The target is a cytoplasmic protein from Pseudomonadota.

Target sequence: MAEDRNQDPQMDAEGLYQEDNFTDRRVGAIRRLSPVRADGSADPGRPVLFIGQAEIMTNMGPVPINFEIEGQTLADAVIGFAPAAQVAIERTVQQIQEMRRQQASQLVVPQGPVPGITGGRGGGKIQMP

Starting binder: SEYVDEAYEKAISAIFAASRKIYDAYKAEMKALEESGKDSEEAKKAIKEKYLKKQAVVGSVFVPVRRLYQEALALLAQ

Computed backbone of the complex, before any changes:
């Protein structure tokens, strides 16, 4: 958050988006950020953004992930959801593995074997929610 | 249990690999359409609908794979 600034809670009128949330009630959700001006009209000078949302299951429980999905339309975001999620999963698994290595150097007891998804990460068991 | 975990990981990896191939094919087909100059909104929509269906087919495999994994774990816990 802009907590590295003063904490004036003033909304940025030039950075407004209308958010729409789409879910298949199985894999996850896609948030569409459609840029708008302060009067609510469309702002075509800024791109539409898509944020995918999912959970991965690890031996430490579910971990939420959020990831950008390339595209101009909701269809693009749906078509690219799984590949984008896979990249985010791989990144998250690497972070968990690094945490485990740091914990081992601090004499933390291992939690046992923790397989990862393909890509050789290790970490927790990765499942689509 | 290590063998069950590894089998599950391989299955999930195969599903993601298939989805990535579908996505790559989608990007290639859209690029070819744009380069042809025949990239009407109807033509783009037709390609998007085709690849939405292909991803849905691949994605539908996740549920039974997860179900089999959970069943295998439950059997091993007996």
């Amino acid at each position: 958050m802009a907590e590295d600034r003063n904490q004036d809670p003033q909304m940025d009128a030039e950075g407004l988006y209308q958010e729409d949330n789409f879910t298949d009630r199985r894999v996850g959700a896609i948030r569409r950020l459609s840029p708008v001006r302060a009067d609510g009209s469309a702002d075509p000078g800024r791109p539409v953004l898509f944020i995918g949302q999912a959970e991965i299951m690890t031996n430490m429980g579910p971990v939420p992930i959020n990831f950008e999905i390339e595209g101009q339309t909701l269809a693009d975001a749906v078509i690219g959801f799984a590949p984008a999620a896979q990249v985010a999963i791989e990144r998250t698994v690497q972070q968990i593995q690094e945490m485990r290595r740091q914990q081992a150097s601090q004499l933390v007891v291992p939690q046992g074997p923790v397989p990862g998804i393909t890509g050789g990460r290790g970490g927790g068991k990765i499942q689509m929610p | 249990s290590e063998y069950v975990d590894e089998a599950y990981e391989k299955a999930i990896s195969a599903i993601f690999a298939a989805s990535r191939k579908i996505y790559d094919a989608y990007k290639a087909e859209m690029k070819a359409l744009e380069e042809s100059g025949k990239d009407s909104e109807e033509a783009k929509k037709a390609i998007k609908e085709k690849y939405l269906k292909k991803q849905a087919v691949v994605g539908s495999v996740f549920v039974p794979v997860r179900r089999l994994y959970q069943e295998a774990l439950a059997l091993l816990a007996q």

Every structure and effect described here is a computed prediction, plausible but never checked by measurement.

My guess is that G59R/F62M greatly weakens binding. In the starting binder's second helix, the G59 backbone hydrogen-bonds to target R26, which F62 only grazes. The mutant has no reliable docked structure. An arginine beside R26 could bring crowding and charge repulsion, but neither substitution can be blamed alone.

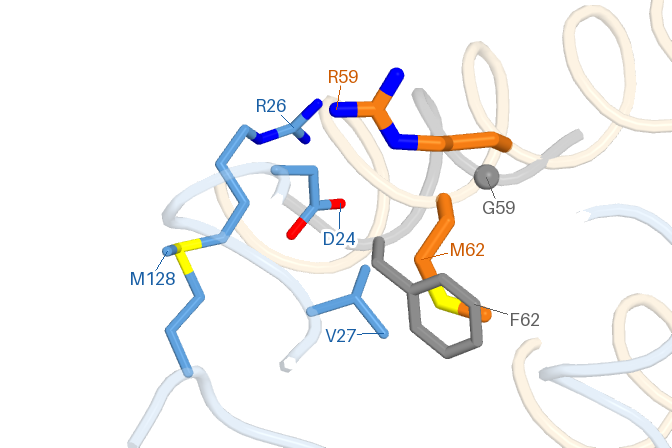
G59R/F62M near target D24, R26, V27 and M128, with old side chains in gray, new ones in orange and target residues in blue. Throughout, dashed lines are the polar contacts of just the one model drawn; a bond that most other predictions lack is treated as absent in the text.

The Q55E change seems to hurt predicted binding badly. Binder Q55, in the second helix, rests against target I79 and hydrogen-bonds to its backbone, whereas the mutant finds no convincing placement. Glutamate has nearly the same shape, so the likely problem is trading an amide that can donate hydrogen bonds for a charge beside a hydrophobic residue.

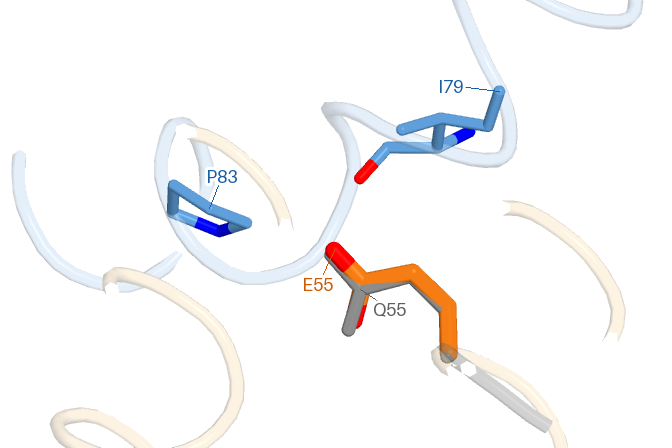
Q55E laid onto the parent's pose, with target I79 and P83.

With Q55R installed, the design is expected to prove a far inferior binder. Again a well-defined complex gives way to an uncertain one. Arginine can donate hydrogen bonds, but is probably too long and too charged to take glutamine's place against target I79.

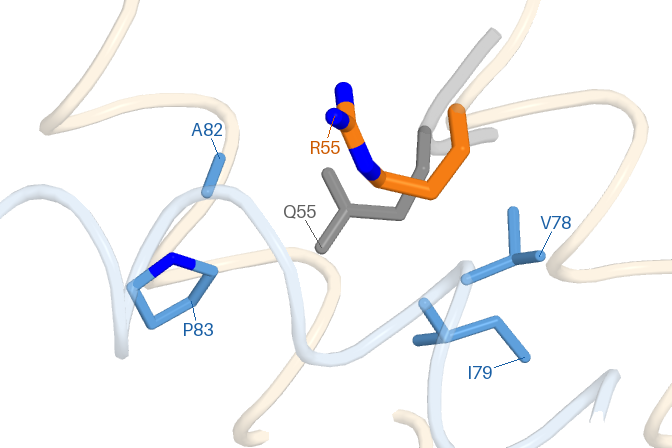
Q55R with target V78, I79, A82 and P83.

As for S60D, the binder ends up with better predicted binding. Serine at this second-helix position has no lasting contact, while aspartate forms a salt bridge with target R26, a natural partner for an acid. The pose shifts too: binder F62 meets target V27, R66 hydrogen-bonds to the backbone of target R26, and Q70 lies against target M57. The gain may reflect this reseating as well as the charge pair. This mutant becomes the parent.

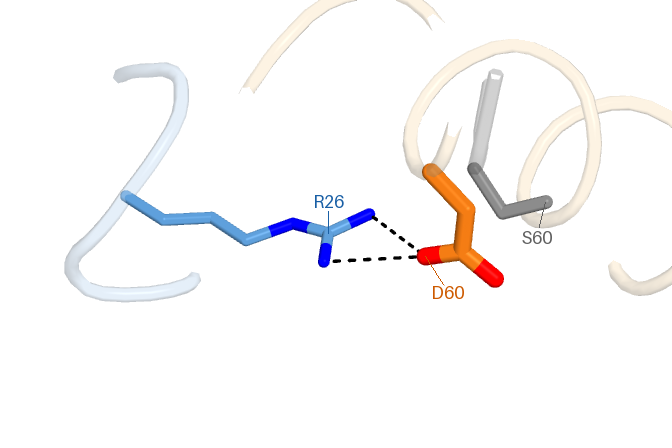
S60D with target R26.

Here R20E sharply lowers predicted binding. In the parent's first helix, R20 lies along target P83 and hydrogen-bonds to its backbone. The mutant cannot be placed with confidence, plausibly because glutamate is shorter and has no hydrogen to offer a backbone carbonyl.

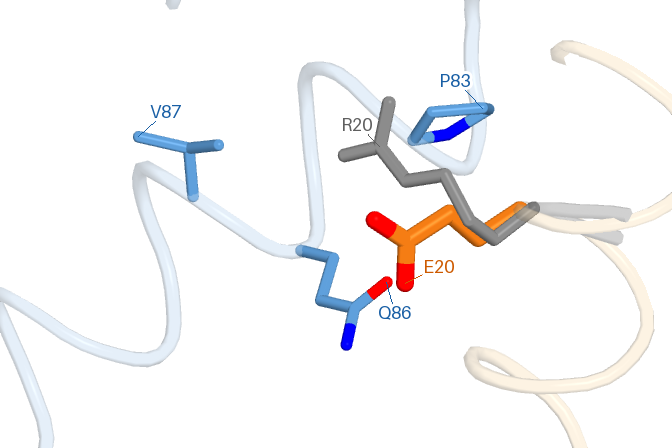
R20E with target P83, Q86 and V87.

I expect K48I/D60S to leave binding about unchanged. Binder K48, in the second helix, touches target A75 and forms a salt bridge with D76, and isoleucine keeps only the A75 contact. Restoring serine at 60 removes the bridge to target R26, and the binder docks differently. The contacts do not explain why losing both bridges is tolerated. The parent stays.

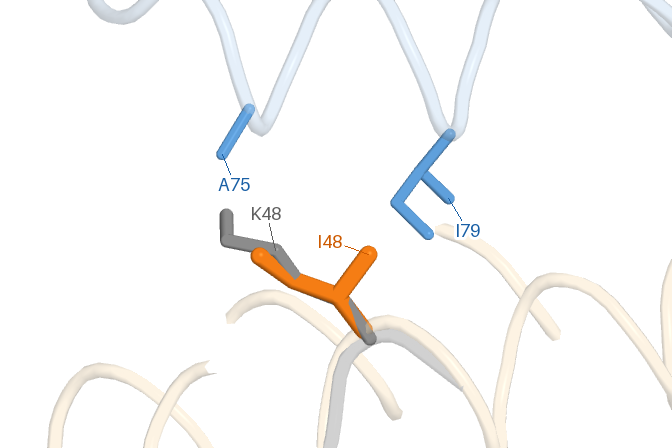
K48I with target A75 and I79, the old binder laid onto the new pose.

The Q55S change seems to hurt predicted binding. Serine merely brushes target V78 and I79, without glutamine's backbone hydrogen bond. Binder K48 also loses its bridge to target D76, although R20 gains a hydrogen bond to target Q86. Together with the glutamate and arginine mutants, this suggests that position 55 needs both glutamine's reach and its neutral amide.

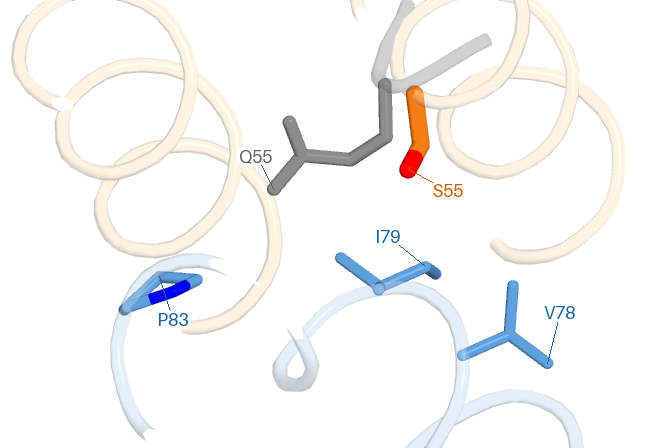
Q55S with target V78, I79 and P83.

With Y26F/R66Q installed, the design is predicted to be a superior binder. At binder position 26, in the first helix, removing the hydroxyl ends a hydrogen bond to target D76 but leaves the ring on I79. At 66, in the second helix, glutamine stays against target M57 and bonds to its backbone, where arginine bonded to that of target R26.

Binder Y8 now also touches M57 and bonds to its backbone, and K48 reaches target I79, while R20 lets go of P83. M57 lies in a strand, whose exposed backbone may suit such hydrogen-bonding side chains. The credit cannot be divided between the substitutions, and both pass into the new parent.

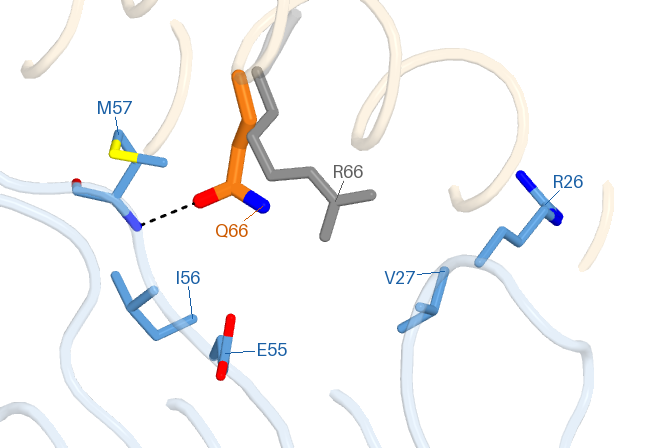
R66Q with target R26, V27, E55, I56 and M57.

As for F26L/K48H, the binder is modelled as binding much worse. Leucine still touches target I79. Histidine contacts target T73 and A75, but leaves I79 and has a hydrogen bond to D76 in place of the salt bridge. The pose moves: binder Y23 gains a bond to the backbone of target E70, but Y8 leaves target M57 and F16 leaves target I89. Either shorter side chain could be unsettling the fit.

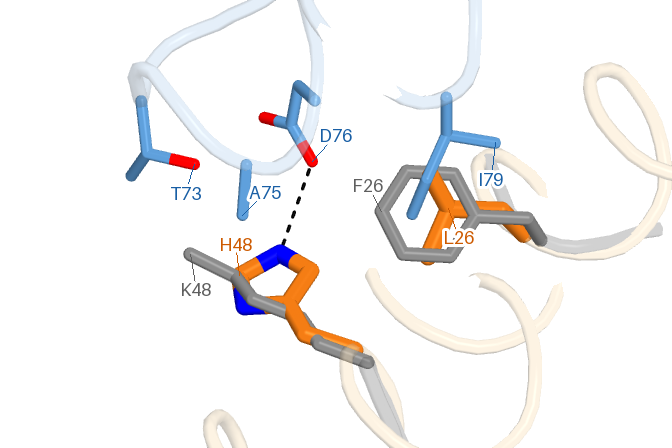
F26L/K48H with target T73, A75, D76 and I79, the old binder laid onto the new pose.

Here F62I lowers predicted binding. The parent's phenylalanine leans on target V27, whereas isoleucine makes no consistent contact. Binder Y8 and Q66 also lose their bonds to the backbone of target M57, so the ring may help position this end of the interface in a way that a shorter, branched side chain cannot.

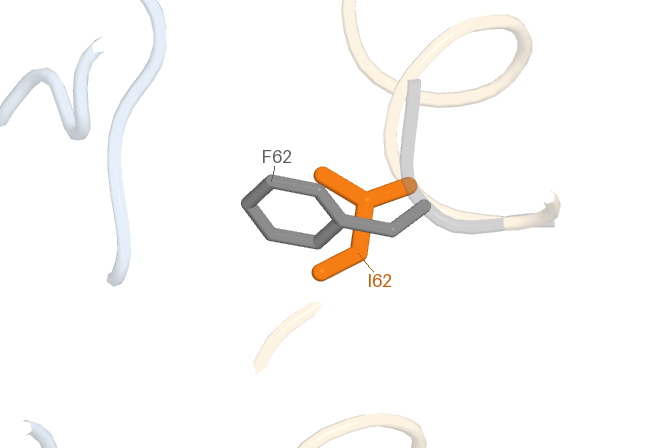
F62I, with the old binder laid onto the new pose and no target residue close enough to draw.

My guess is that Q66H weakens binding considerably. Histidine gives up glutamine's hold on target M57 and bonds instead to the backbone of I126, near the target's C-terminus. In the shifted pose, binder K48 gains a bond to target T73 but leaves I79, and Y8 comes off M57. A rigid ring probably cannot reproduce the amide's geometry.

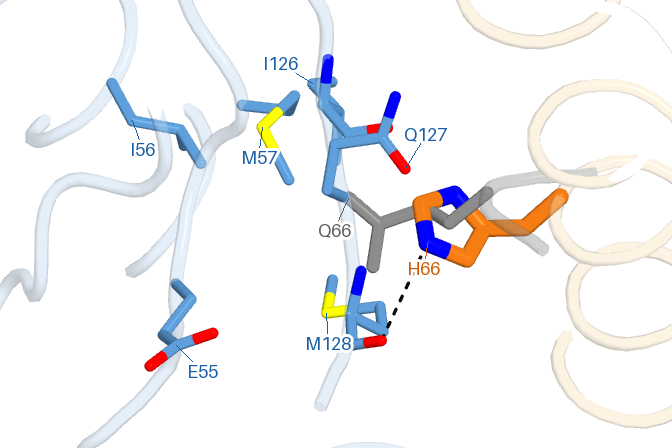
Q66H with target E55, I56, M57, I126, Q127 and M128.

The Y23F change seems to do little to predicted binding. Both rings, projecting from the binder's first helix, cover target I79, G80 and P83. The hydroxyl therefore looks dispensable on this nonpolar patch, and the parent keeps its tyrosine.

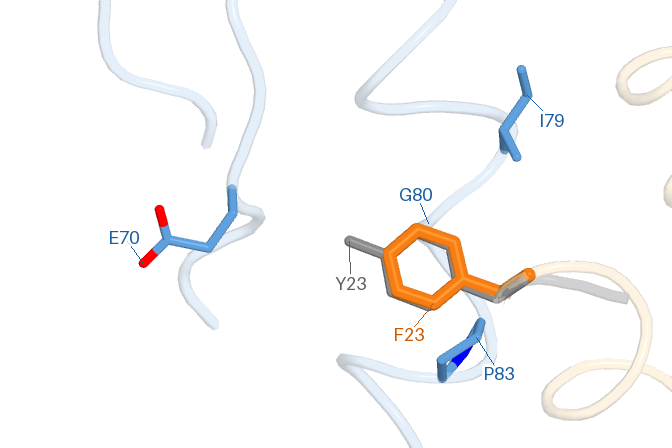
Y23F with target E70, I79, G80 and P83.

With K48R installed, the design should prove a roughly equivalent binder in the prediction. Arginine preserves lysine's contacts with target A75 and I79 and its bridge to D76, as suits another long, positive side chain. It adds a hydrogen bond to target T73, perhaps offset by binder Q66 losing its bond to target M57. Lysine is retained.

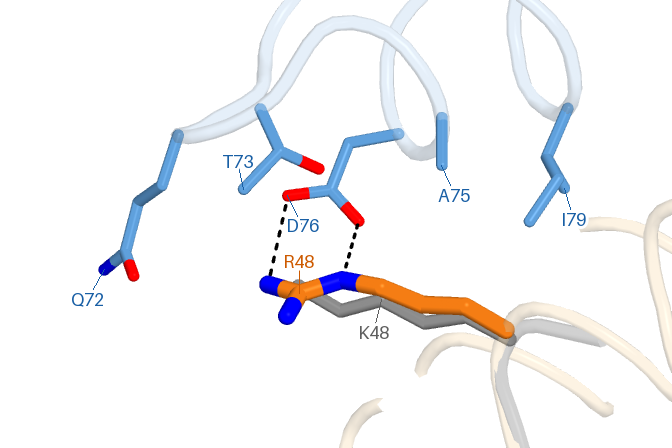
K48R with target Q72, T73, A75, D76 and I79.

As for K48Y/Q70N, the binder ends up with far poorer predicted binding. Tyrosine touches target A75 and hydrogen-bonds to T73 and D76, but gives up the salt bridge and I79. At 70, late in the second helix, the shorter asparagine no longer holds target M57. The pose shifts, pulling binder Y8 off M57 and F16 off target I89. Either substitution might be responsible.

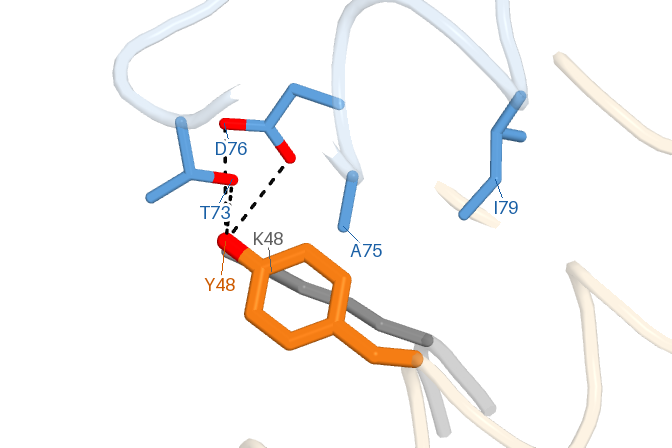
K48Y with target T73, A75, D76 and I79.

Here Q66M markedly lowers predicted binding. Methionine is about glutamine's size but cannot make its backbone hydrogen bond, and it only skims target M57. Binder Y8 loses M57 too and K48 loses target I79, though R20 regains target P83. As with histidine, the result suggests that a well-placed amide matters more here than bulk.

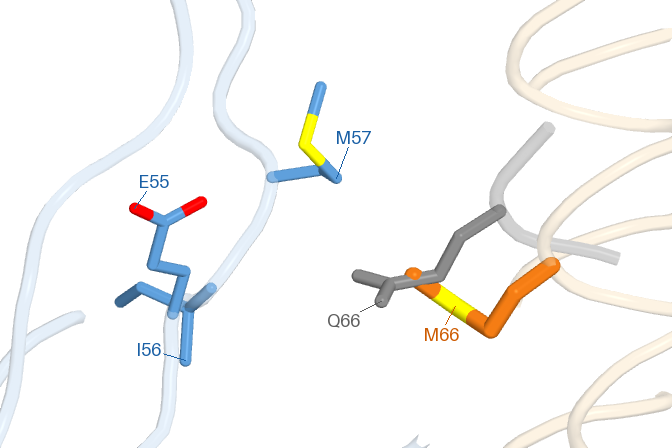
Q66M with target E55, I56 and M57.

I expect Q70K to strengthen binding. Lysine lies against target M57 as glutamine did, a role its long hydrocarbon stem suits. The differences appear elsewhere: binder D5 touches target N59, E9 hydrogen-bonds to N59, and K48 bonds to target T73, while F16 leaves target I89 and Y69 leaves target T58. The benefit may thus be indirect, through better seating of the first helix. This mutant becomes the parent.

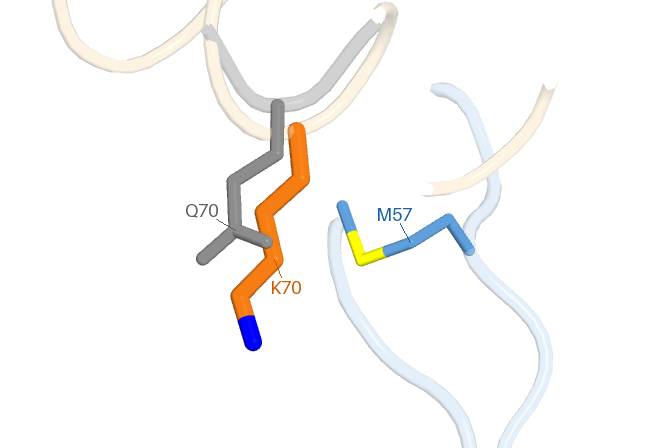
Q70K with target M57.

The K48R change, made in this new parent, seems to make little difference to predicted binding. Arginine keeps target A75, I79 and the D76 bridge, and touches T73 without lysine's hydrogen bond. Binder F16 recovers target I89. The two basic residues again look interchangeable, and lysine stays.

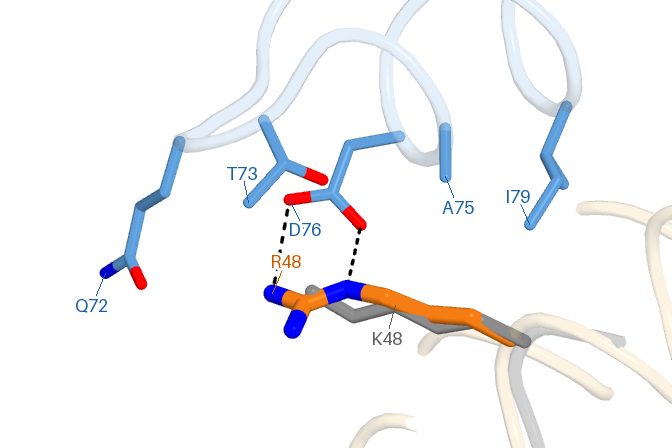
K48R with target Q72, T73, A75, D76 and I79.

With F62K installed, the design is predicted to be a much inferior binder. In this parent, phenylalanine only just meets target V27 and I56. Lysine instead bonds to the backbone of target P129 and the pose shifts, with binder D5 moving from target N59 to K125 and Y8 leaving target M57. As the isoleucine mutant suggested, the ring may support the fit more than its slight contacts imply.

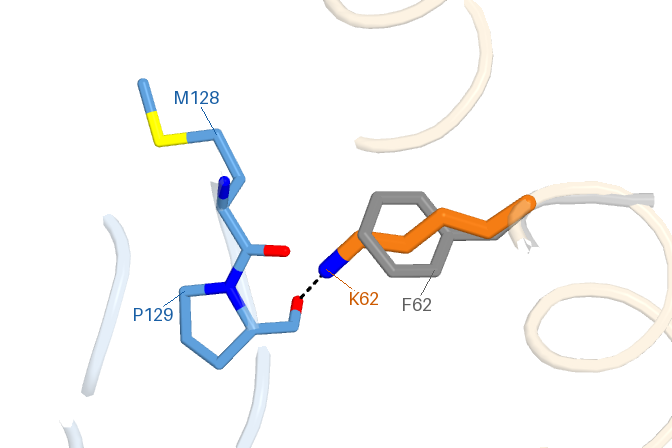
F62K with target M128 and P129, the old binder laid onto the new pose.

The best design overall carries Y26F/S60D/R66Q/Q70K. It has a confidently modelled interface and is predicted to bind far better than the starting binder.

Final binder: SEYVDEAYEKAISAIFAASRKIYDAFKAEMKALEESGKDSEEAKKAIKEKYLKKQAVVGDVFVPVQRLYKEALALLAQ

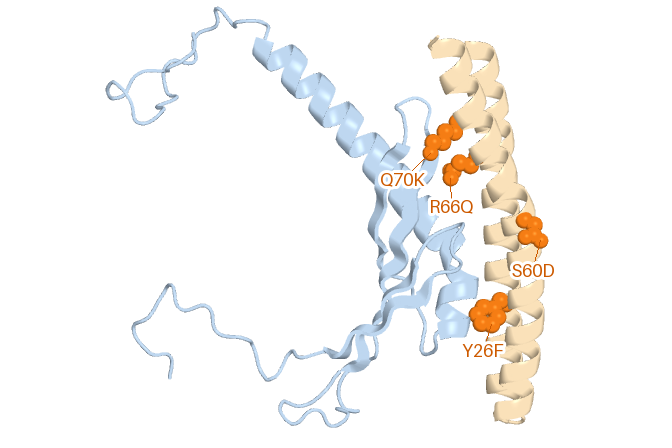
The final complex, with the target in pale blue, the binder in pale orange and the side chains that differ from the start as orange spheres.

On the target's helical surface, the predictions favor nonpolar cover for I79 and its neighbors, supplied by binder F26, Y51, L52 and either tyrosine or phenylalanine at 23. Binder F16 covers target A82 and Q86. Position 55 does best with glutamine bonding to the I79 backbone, and position 20 with arginine rather than an acid beside target P83.

Around target M57, they favor binder Y8 and Q66 as backbone hydrogen-bond partners, Y69 and a long K70 for packing, and phenylalanine nearby at 62. Binder D5 and E9 extend this patch to target N59.

Complementary charges complete the modelled interface: binder D60 with target R26, K27 with target E70, and lysine or arginine at 48 with target D76. The bridges at 48 and 60 are not indispensable, since one differently docked mutant does about as well without both.

The predictions argue against charged or small residues at 55, histidine or methionine at 66, and isoleucine or lysine at 62. They also disfavor the pairs G59R/F62M, F26L/K48H and K48Y/Q70N. Above all, they warn against changes that loosen the hold on target M57, a loss that new hydrogen bonds elsewhere repeatedly fail to make up for.